Substitutions in an antibody against a nuclear transport factor 2 family protein

A tryptophan on a loop is the most distinctive residue of this site, and around it lie arginines, asparagines and a lysine. The target is a nuclear transport factor 2 family protein from Pseudonocardiaceae, possibly a single domain of it.

Target sequence: MANTRTIEVSDETLARVRLLQSAWQASADAVIDRLLNAFMQFDAAEPDRLEVHATYDGNLVKGSFDVRTRHLTITEGPLAGQSFKSPSGAAMALVRHLNPEVHNNRNGWTFWTITGTGHPLQTVRSDGPRRFT

Starting antibody Fv, heavy and light chains: VH: DVQLQESGPSLVKPSQTLSLTCSVTGDSITRQPWSWIRKFPGNRLEYMGYVFDEDDINYNPSLKSRISITRDTSKNQYYLDLNSVTTEDTATYYCANQAGDYWGQGTLVTVSA VL: DIVLTQSPATLSVTPGNSVSLSCRASQSVKNVLHWYQQKSHESPRLLIKYASERESGIPSRFRGRGRGTRFRLSINSVETEDFGMYFCQQANDFPLTFGGGTKLEIK

Predicted structure:
């Protein structure tokens, strides 16, 4: 049995949680966890793209990762507008661009962070369970 | 639960191609990158490479001219081919996902005349 | 290639005592450093990921720390089931590389 705690909520908030408990056939804990996961993560089911980011040499770089094709498009920062066939291709291009004096052999699956969750891109699974459904 | 199982010959002659299969159950191989790792006598581990799809493959440069990692999504299997082996390729070969949380049990391959 | 140097090569310990294993990287791998345990005749088992995050099911007596080039794995109150090989692995740069290992053995 995991440790549990209580929180005070308004009558209206509790009623809404109870409505979702009935609709989802779930405990209050499961409902709240599902809602928090939804808020803190992008809905990967629609449109099968994830926002990602990386900070390299003081530069914040944002991108869009297509879960189905595994392509990564840089959307903000250095190399914005460029698309790559893999997260590693994007990372290596970015490092080469920003710091050409070093080897650019980066693992894109650990280089990119999923925006909102803070987890490495490596944690995503293509076609994996949807956390919001 | 995800499970991985290596299969293939346990003895290969020098100059031949070592070919191994990793069978994956409990998840589709299309969902993440899959790796081959080998352990030499003396407990040295070497990362050989991974495959995800045709646009996301990476091989250890020390093996690049000899190694091929491919997959068959219909069988949910991925494969290692290592060409022109020598006795120095004798090792226990493991399949694993790139994240490293699932491993096969390993298969010892001996390269001997 | 990023070289990971593990020390000591062998560490003899009486069950119940605590130990600390070292892994040093030839250049920064940020926190992208993982620890594996491998017992005789078994596959490697992921213990710690990203320097300090315990994998699910790993006992709390295992603790990782470090960043950049210096990393340690601590085992508080070693149990008989903990004896075996321990490897660090970096996943920041290709090729992915492993350390040479530390053998933890009964004193």
């Amino acid at each position: 049995m995991a440790n549990t705690r209580t929180i005070e909520v308004s009558d209206e908030t509790l009623a809404r949680v109870r409505l979702l408990q009935s609709a989802w056939q779930a405990s209050a804990d499961a409902v709240i966890d599902r809602l928090l996961n939804a808020f803190m993560q992008f809905d990967a089911a629609e449109p099968d793209r994830l926002e990602v980011h990386a900070t390299y040499d003081g530069n914040l770089v944002k991108g869009s990762f297509d879960v189905r094709t595994r392509h990564l498009t840089i959307t903000e920062g250095p190399l914005a507008g460029q698309s790559f066939k893999s997260p590693s291709g994007a990372a290596m291009a970015l490092v080469r661009h920003l710091n050409p004096e070093v080897h650019n052999n980066r693992n894109g699956w650990t280089f990119w962070t999923i925006t909102g969750t803070g987890h490495p891109l490596q944690t995503v699974r293509s076609d994996g369970p949807r956390r919001f459904t | 639960d995800v499970q991985l199982q290596e299969s293939g010959p346990s003895l290969v002659k020098p100059s031949q191609t070592l070919s191994l299969t990793c069978s994956v159950t409990g998840d589709s191989i299309t969902r993440q990158p899959w790796s081959w790792i080998r352990k030499f006598p003396g407990n040295r581990l070497e990362y050989m490479g991974y495959v995800f799809d045709e646009d996301d493959i990476n091989y250890n440069p020390s093996l690049k001219s000899r190694i091929s990692i491919t997959r068959d999504t219909s069988k949910n299997q991925y494969y290692l081919d290592l060409n022109s082996v020598t006795t120095e390729d004798t090792a226990t070969y493991y399949c694993a996902n790139q994240a490293g949380d699932y491993w096969g049990q390993g298969t010892l391959v001996t390269v001997s005349a | 290639d990023i070289v990971l140097t593990q020390s000591p090569a062998t560490l003899s310990v009486t069950p119940g005592n605590s130990v600390s294993l070292s892994c040093r990287a030839s250049q920064s791998v940020k926190n992208v450093l993982h620890w594996y345990q491998q017992k005789s005749h078994e596959s490697p088992r992921l213990l710690i990921k990203y320097a300090s995050e315990r994998e699910s099911g790993i006992p709390s007596r295992f603790r990782g720390r470090g960043r950049g080039t210096r990393f340690r794995l601590s085992i508080n109150s070693v149990e008989t089931e903990d004896f075996g090989m321990y490897f660090c692995q970096q996943a920041n740069d290709f090729p992915l590389t492993f350390g040479g290992g530390t053998k933890l053995e009964i004193k």

Every structure here is a model, and every gain, loss or lack of change is a computational estimate, with nothing measured. Numbering is sequential along each chain. Antibody residues are marked heavy-chain or light-chain, and unmarked residues belong to the target. Each trial is compared with the parent, the best design so far, and its substitutions carry forward only if it becomes the new parent.

1. What does light-chain A91L do in CDR-L3, where the alanine's backbone hydrogen-bonds to N107 and T110? It is predicted to strengthen binding and gives the new parent. Both bonds persist, while light-chain L96 comes against N107 and light-chain D93 loses some close contact with R106. The leucine adds no target contact of its own, so it may act by adjusting how the loop sits.

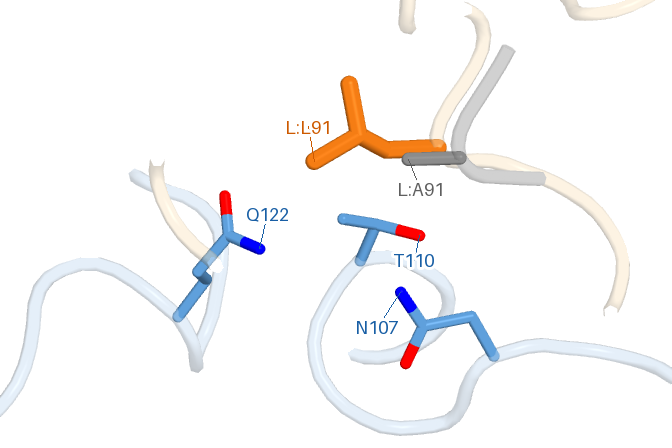
Light-chain A91L beside N107, T110 and Q122, with the old side chain gray, the new one orange and target residues blue. Here and below, any dashes link polar atoms that lie close in one sampled model; a bond that most other predictions lack is treated as absent in the text.

2. Heavy-chain F52, in CDR-H2, rests against R70 and W109; what follows when F52Y adds a hydroxyl? The substitution is predicted to be neutral, and the parent stands. Tyrosine keeps both contacts and hydrogen-bonds to R70. The new bond may only repay the cost of taking the hydroxyl out of water.

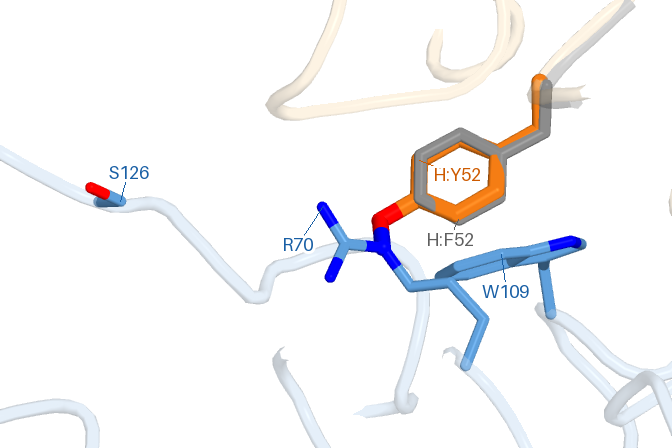
Heavy-chain F52Y with R70, W109 and S126.

3. How does heavy-chain R31K fare in CDR-H1, where the arginine lies along R125 and S126 and hydrogen-bonds to the S126 backbone? The variant is expected to be a much stronger binder and becomes the parent. Lysine gives up the bonds to S126 but touches R125, S126 and now D127. Its slimmer positive tip may fit better between R125 and the acidic D127, though no salt bridge appears.

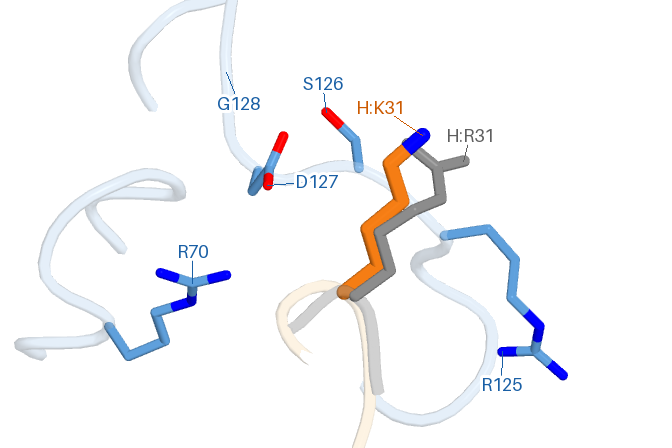
Heavy-chain R31K with R70, R125, S126 and D127.

4. What happens when light-chain D93F puts a ring in place of the aspartate that forms a salt bridge with R106? This is predicted to be very harmful. The phenylalanine leans on N105 and R106, but in this parent those contacts apparently cannot make up for the lost charge pair.

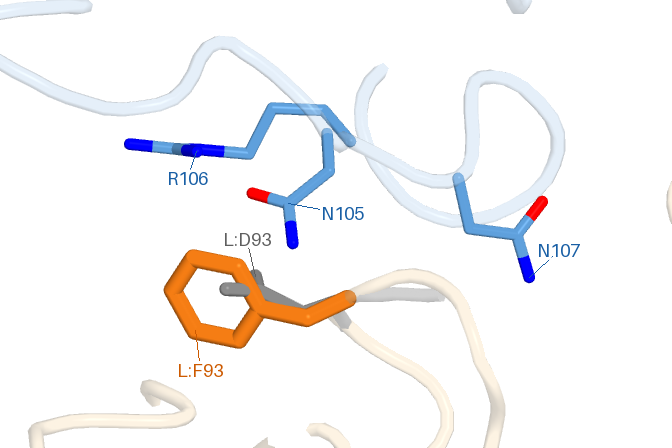
Light-chain D93F with N105, R106 and N107.

5. Light-chain F94 covers S88, N105, R106 and N107 and shares a backbone hydrogen bond with N105, so what comes of F94L? Binding is predicted to weaken sharply. Leucine retains the backbone bond and the loop contacts but no longer reaches S88, which gains a hydrogen bond from heavy-chain Y50. The broad ring probably fills the space between the loop and the helix at S88 better.

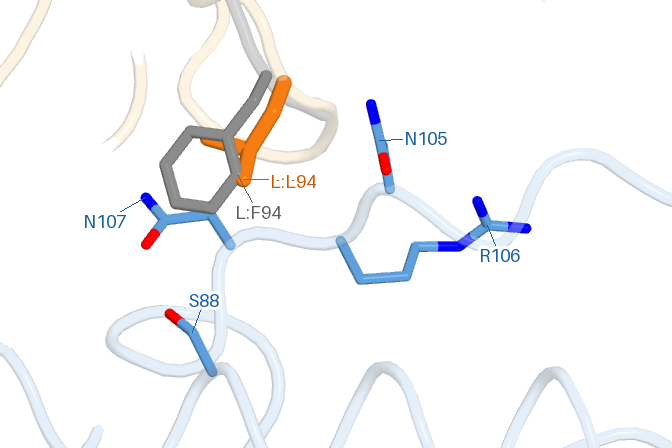
Light-chain F94L with S88, N105, R106 and N107.

6. Heavy-chain D53 only grazes T69 and R70 in this parent; what is the effect of D53W? It is predicted to be strongly deleterious. The tryptophan does settle against R70, so the contacts alone do not explain the result. Removing a negative charge near that arginine may contribute.

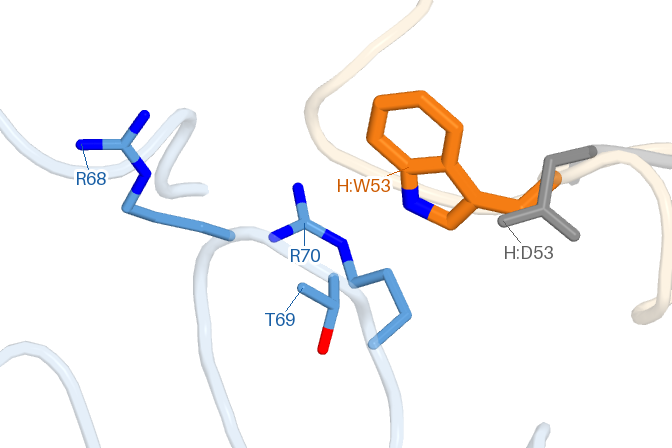
Heavy-chain D53W with R68, T69 and R70.

7. What does the charge reversal light-chain K30D do in CDR-L1, where the lysine just brushes F111? The variant is expected to be a far weaker binder. Aspartate finds no stable partner on the target, and heavy-chain T30 loses its backbone hydrogen bond to R70. A change that far away hints at a shift of the whole antibody.

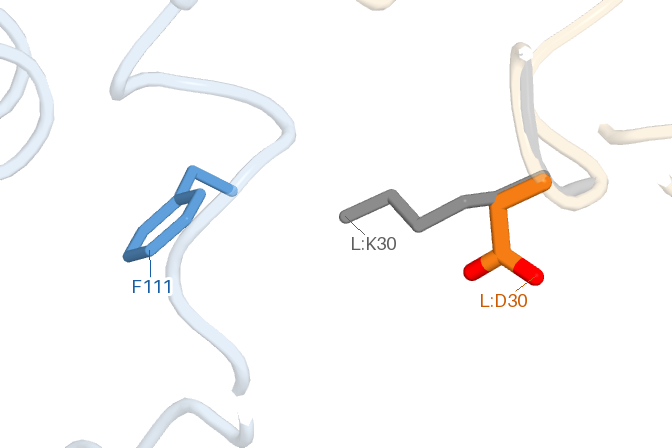
Light-chain K30D near F111.

8. How does heavy-chain F52Y behave now that the parent carries heavy-chain K31, with the phenylalanine still against R70 and W109? This time it is predicted to be harmful. Tyrosine again keeps both contacts and bonds to R70, and the heavy-chain K31 backbone gains a bond to R70 too. The contacts offer no clear reason, but with trial 2 they suggest that the hydroxyl's bond brings no net gain.

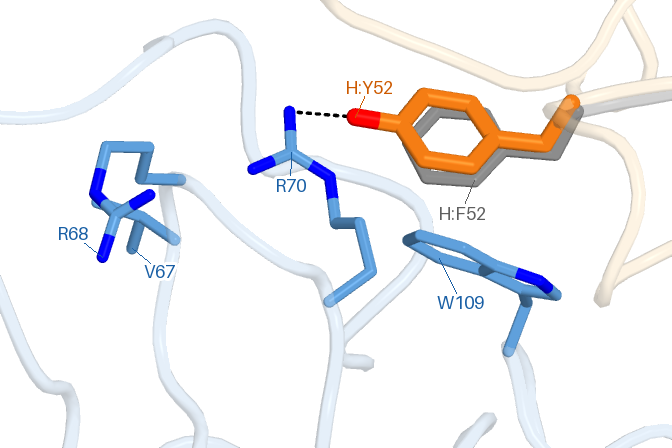
Heavy-chain F52Y with V67, R68, R70 and W109.

9. What if heavy-chain D53W, light-chain N92L and light-chain D93F come together? Beforehand, heavy-chain D53 skims T69 and R70, light-chain N92 bonds backbone to backbone with N107, and light-chain D93 pairs with R106. The combination is predicted to be beneficial, and all three enter the new parent. The tryptophan lies against R70 and the phenylalanine against R106, while the leucine keeps the N107 bond and reaches F111. Heavy-chain D55 also regains the salt bridge with K85 seen at the start. Both aromatic substitutions fared badly alone, so the changes seem to depend on one another. The nonpolar contact with F111 may help, but light-chain N92L is never tried by itself and cannot be given the credit.

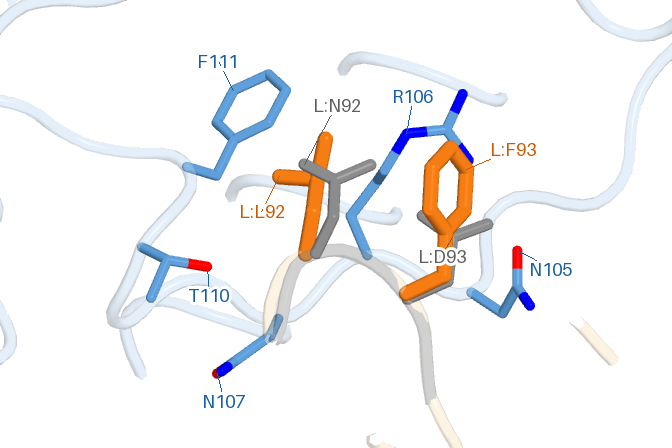
Light-chain N92L and D93F with N105, R106, N107, T110 and F111.

10. Light-chain L91 holds N107 and T110 through backbone hydrogen bonds; what does L91H do there? It is predicted to weaken binding greatly. The complex can no longer be modelled reliably, so new contacts are unknown. A rigid, polar ring may be a poor fit for a spot that accepts alanine and favors leucine.

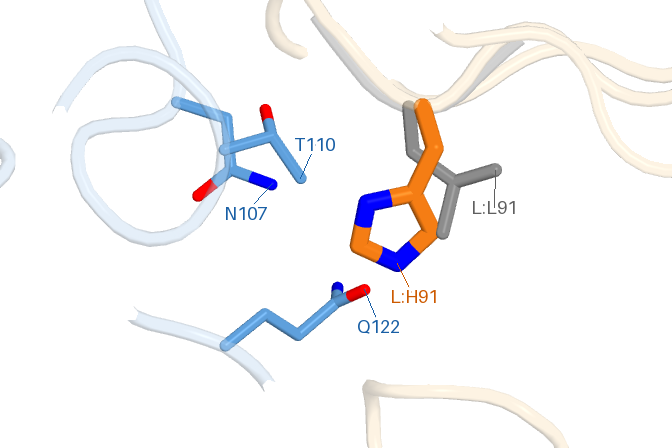
Light-chain L91H laid onto the parent's pose, with N107, T110 and Q122.

11. With heavy-chain F52 still against R70 and W109, how does the larger ring of F52W compare? The predicted effect is severely deleterious. Tryptophan keeps both partners and adds F65, but hydrogen bonds vanish between heavy-chain T30 and D127 and between heavy-chain Q32 and R125. The extra bulk likely nudges CDR-H1 out of position.

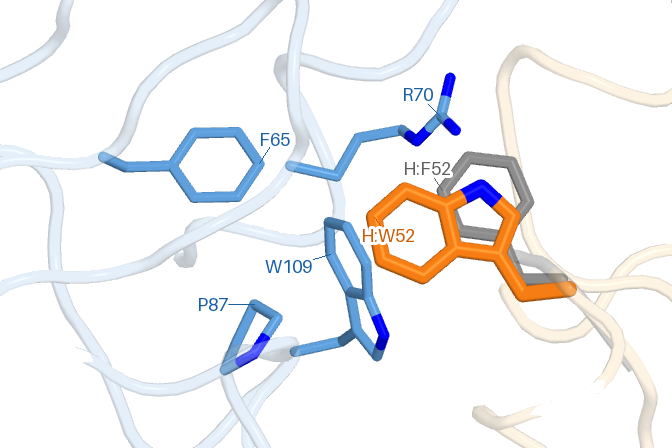
Heavy-chain F52W with F65, R70, P87 and W109.

12. What results from heavy-chain D55R, which replaces the aspartate that touches K85 and forms a salt bridge with it? A much weaker binder is expected. No dependable placement on the target emerges. The probable cause is that an attractive pair becomes two neighboring positive charges.

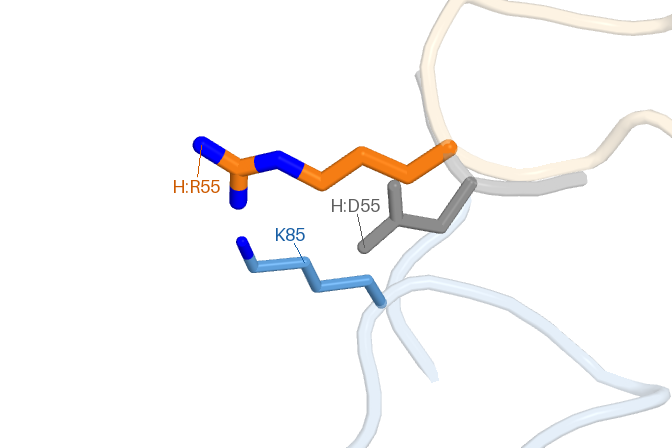
Heavy-chain D55R laid onto the parent's pose, with K85.

13. Heavy-chain N97, at the base of CDR-H3, makes only glancing contact with R125; what does N97M bring? It is predicted to be highly harmful, and the model leaves the binding arrangement uncertain. So faint a contact explains little. The asparagine may instead support the shape of this short loop.

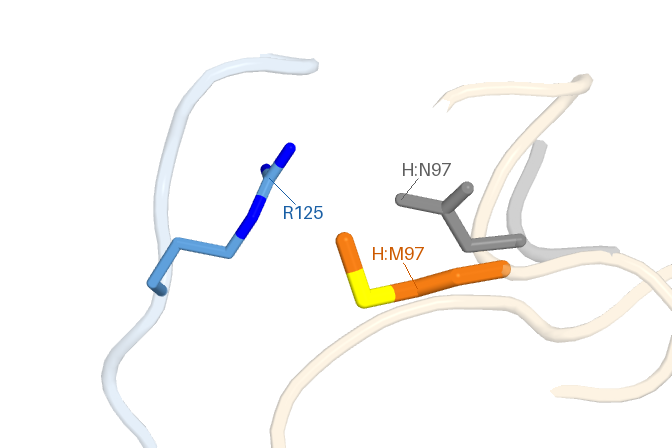
Heavy-chain N97M laid onto the parent's pose, with R125.

14. What is the effect of light-chain F93L, where the ring now lies against R106? The substitution is predicted to weaken binding substantially, although leucine touches both N105 and R106. It offers neither a negative charge nor an aromatic face, which may be the two useful ways of meeting this arginine.

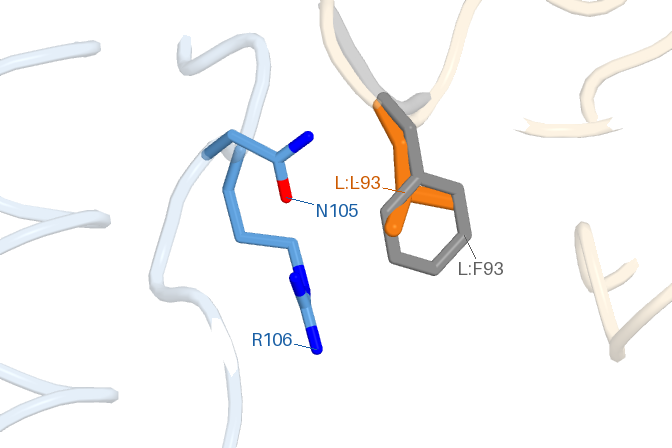
Light-chain F93L with N105 and R106.

15. How do heavy-chain T30V, heavy-chain D101Y and light-chain Y50M work as a set? The threonine hydrogen-bonds to D127 and, through its backbone, to R70; the aspartate forms a salt bridge with R125; and the CDR-L2 tyrosine touches P120 and T123 and bonds to Q122. Together they are predicted to be very deleterious. Valine merely grazes R70, the new tyrosine touches R125 without pairing charges, and methionine keeps only P120. Heavy-chain Q32 also lets go of R125. The combined loss of polar bonds is a likely cause, though no single substitution can be blamed.

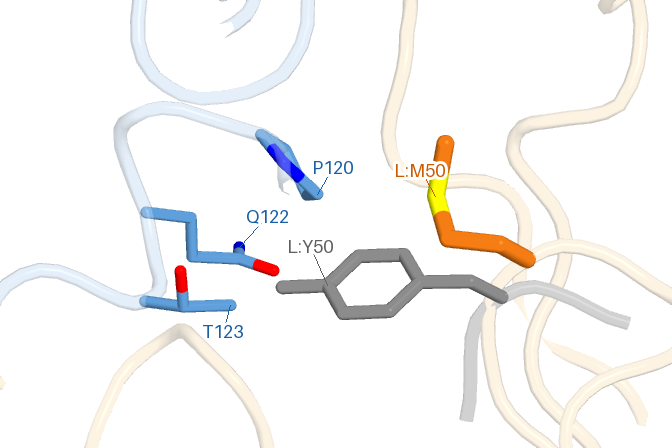
Light-chain Y50M with P120, Q122 and T123.

16. What do light-chain Y50Q, L92Y and F93D do together? In the parent, the tyrosine engages P120, Q122 and T123, the leucine touches F111 and bonds through its backbone to N107, and the phenylalanine meets R106. This variant is expected to be a far weaker binder, and its position on the target is unresolved. Losing the ring near P120 or crowding F111 could matter, but their effects cannot be separated from that of the returning aspartate.

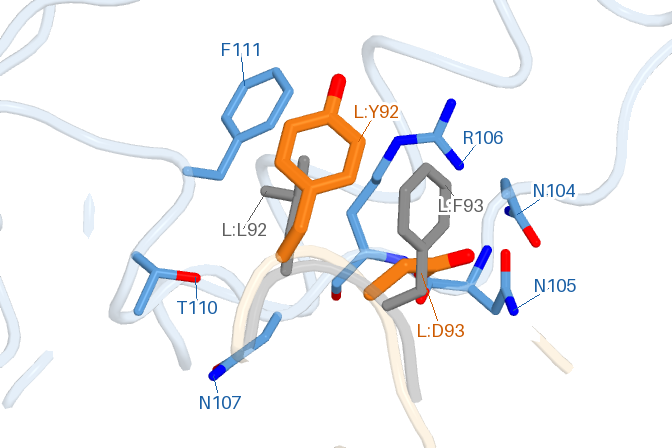
Light-chain L92Y and F93D laid onto the parent's pose, with N105, R106, N107, T110 and F111.

The best design overall comes from trial 9 and is expected to be a much stronger binder than the starting antibody. It carries heavy-chain R31K and D53W with light-chain A91L, N92L and D93F.

Final sequences: VH: DVQLQESGPSLVKPSQTLSLTCSVTGDSITKQPWSWIRKFPGNRLEYMGYVFWEDDINYNPSLKSRISITRDTSKNQYYLDLNSVTTEDTATYYCANQAGDYWGQGTLVTVSA VL: DIVLTQSPATLSVTPGNSVSLSCRASQSVKNVLHWYQQKSHESPRLLIKYASERESGIPSRFRGRGRGTRFRLSINSVETEDFGMYFCQQLLFFPLTFGGGTKLEIK

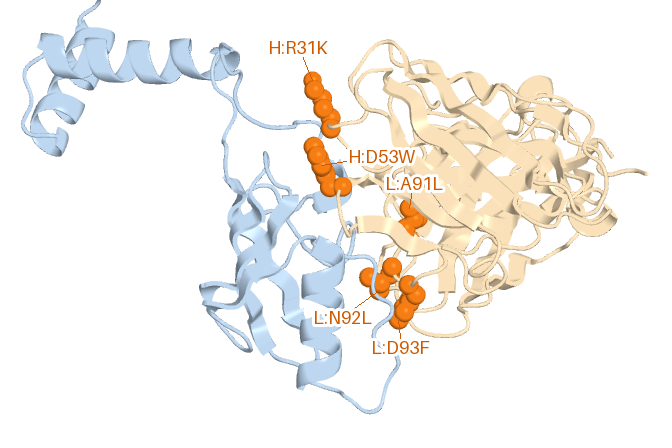
The whole final complex, with the target pale blue, the antibody pale orange and side chains that differ from the start as orange spheres.

What does this target want from a binder? Along the loop from N105 to F111, the predictions favor a CDR-L3 that keeps its backbone hydrogen bonds, with leucine at light-chain 91 and phenylalanine at light-chain 94. Between R70 and W109 they favor phenylalanine at heavy-chain 52, and beside R125 to D127, lysine at heavy-chain 31. Aromatic faces against R70 and R106, from heavy-chain W53 and light-chain F93, are favored only as a set with light-chain L92 against F111.

The predictions also favor keeping the polar partners: an acid at heavy-chain 55 for K85 and, on the evidence of combined substitutions only, heavy-chain T30 for D127, heavy-chain D101 for R125 and light-chain Y50 for Q122. They argue against charge reversal at heavy-chain 55 or light-chain 30, larger rings at heavy-chain 52, histidine at light-chain 91, and leucine at light-chain 93 or 94. Even a residue that hardly meets the target, such as heavy-chain N97, can be costly to replace, and an added contact is no guarantee of better predicted binding.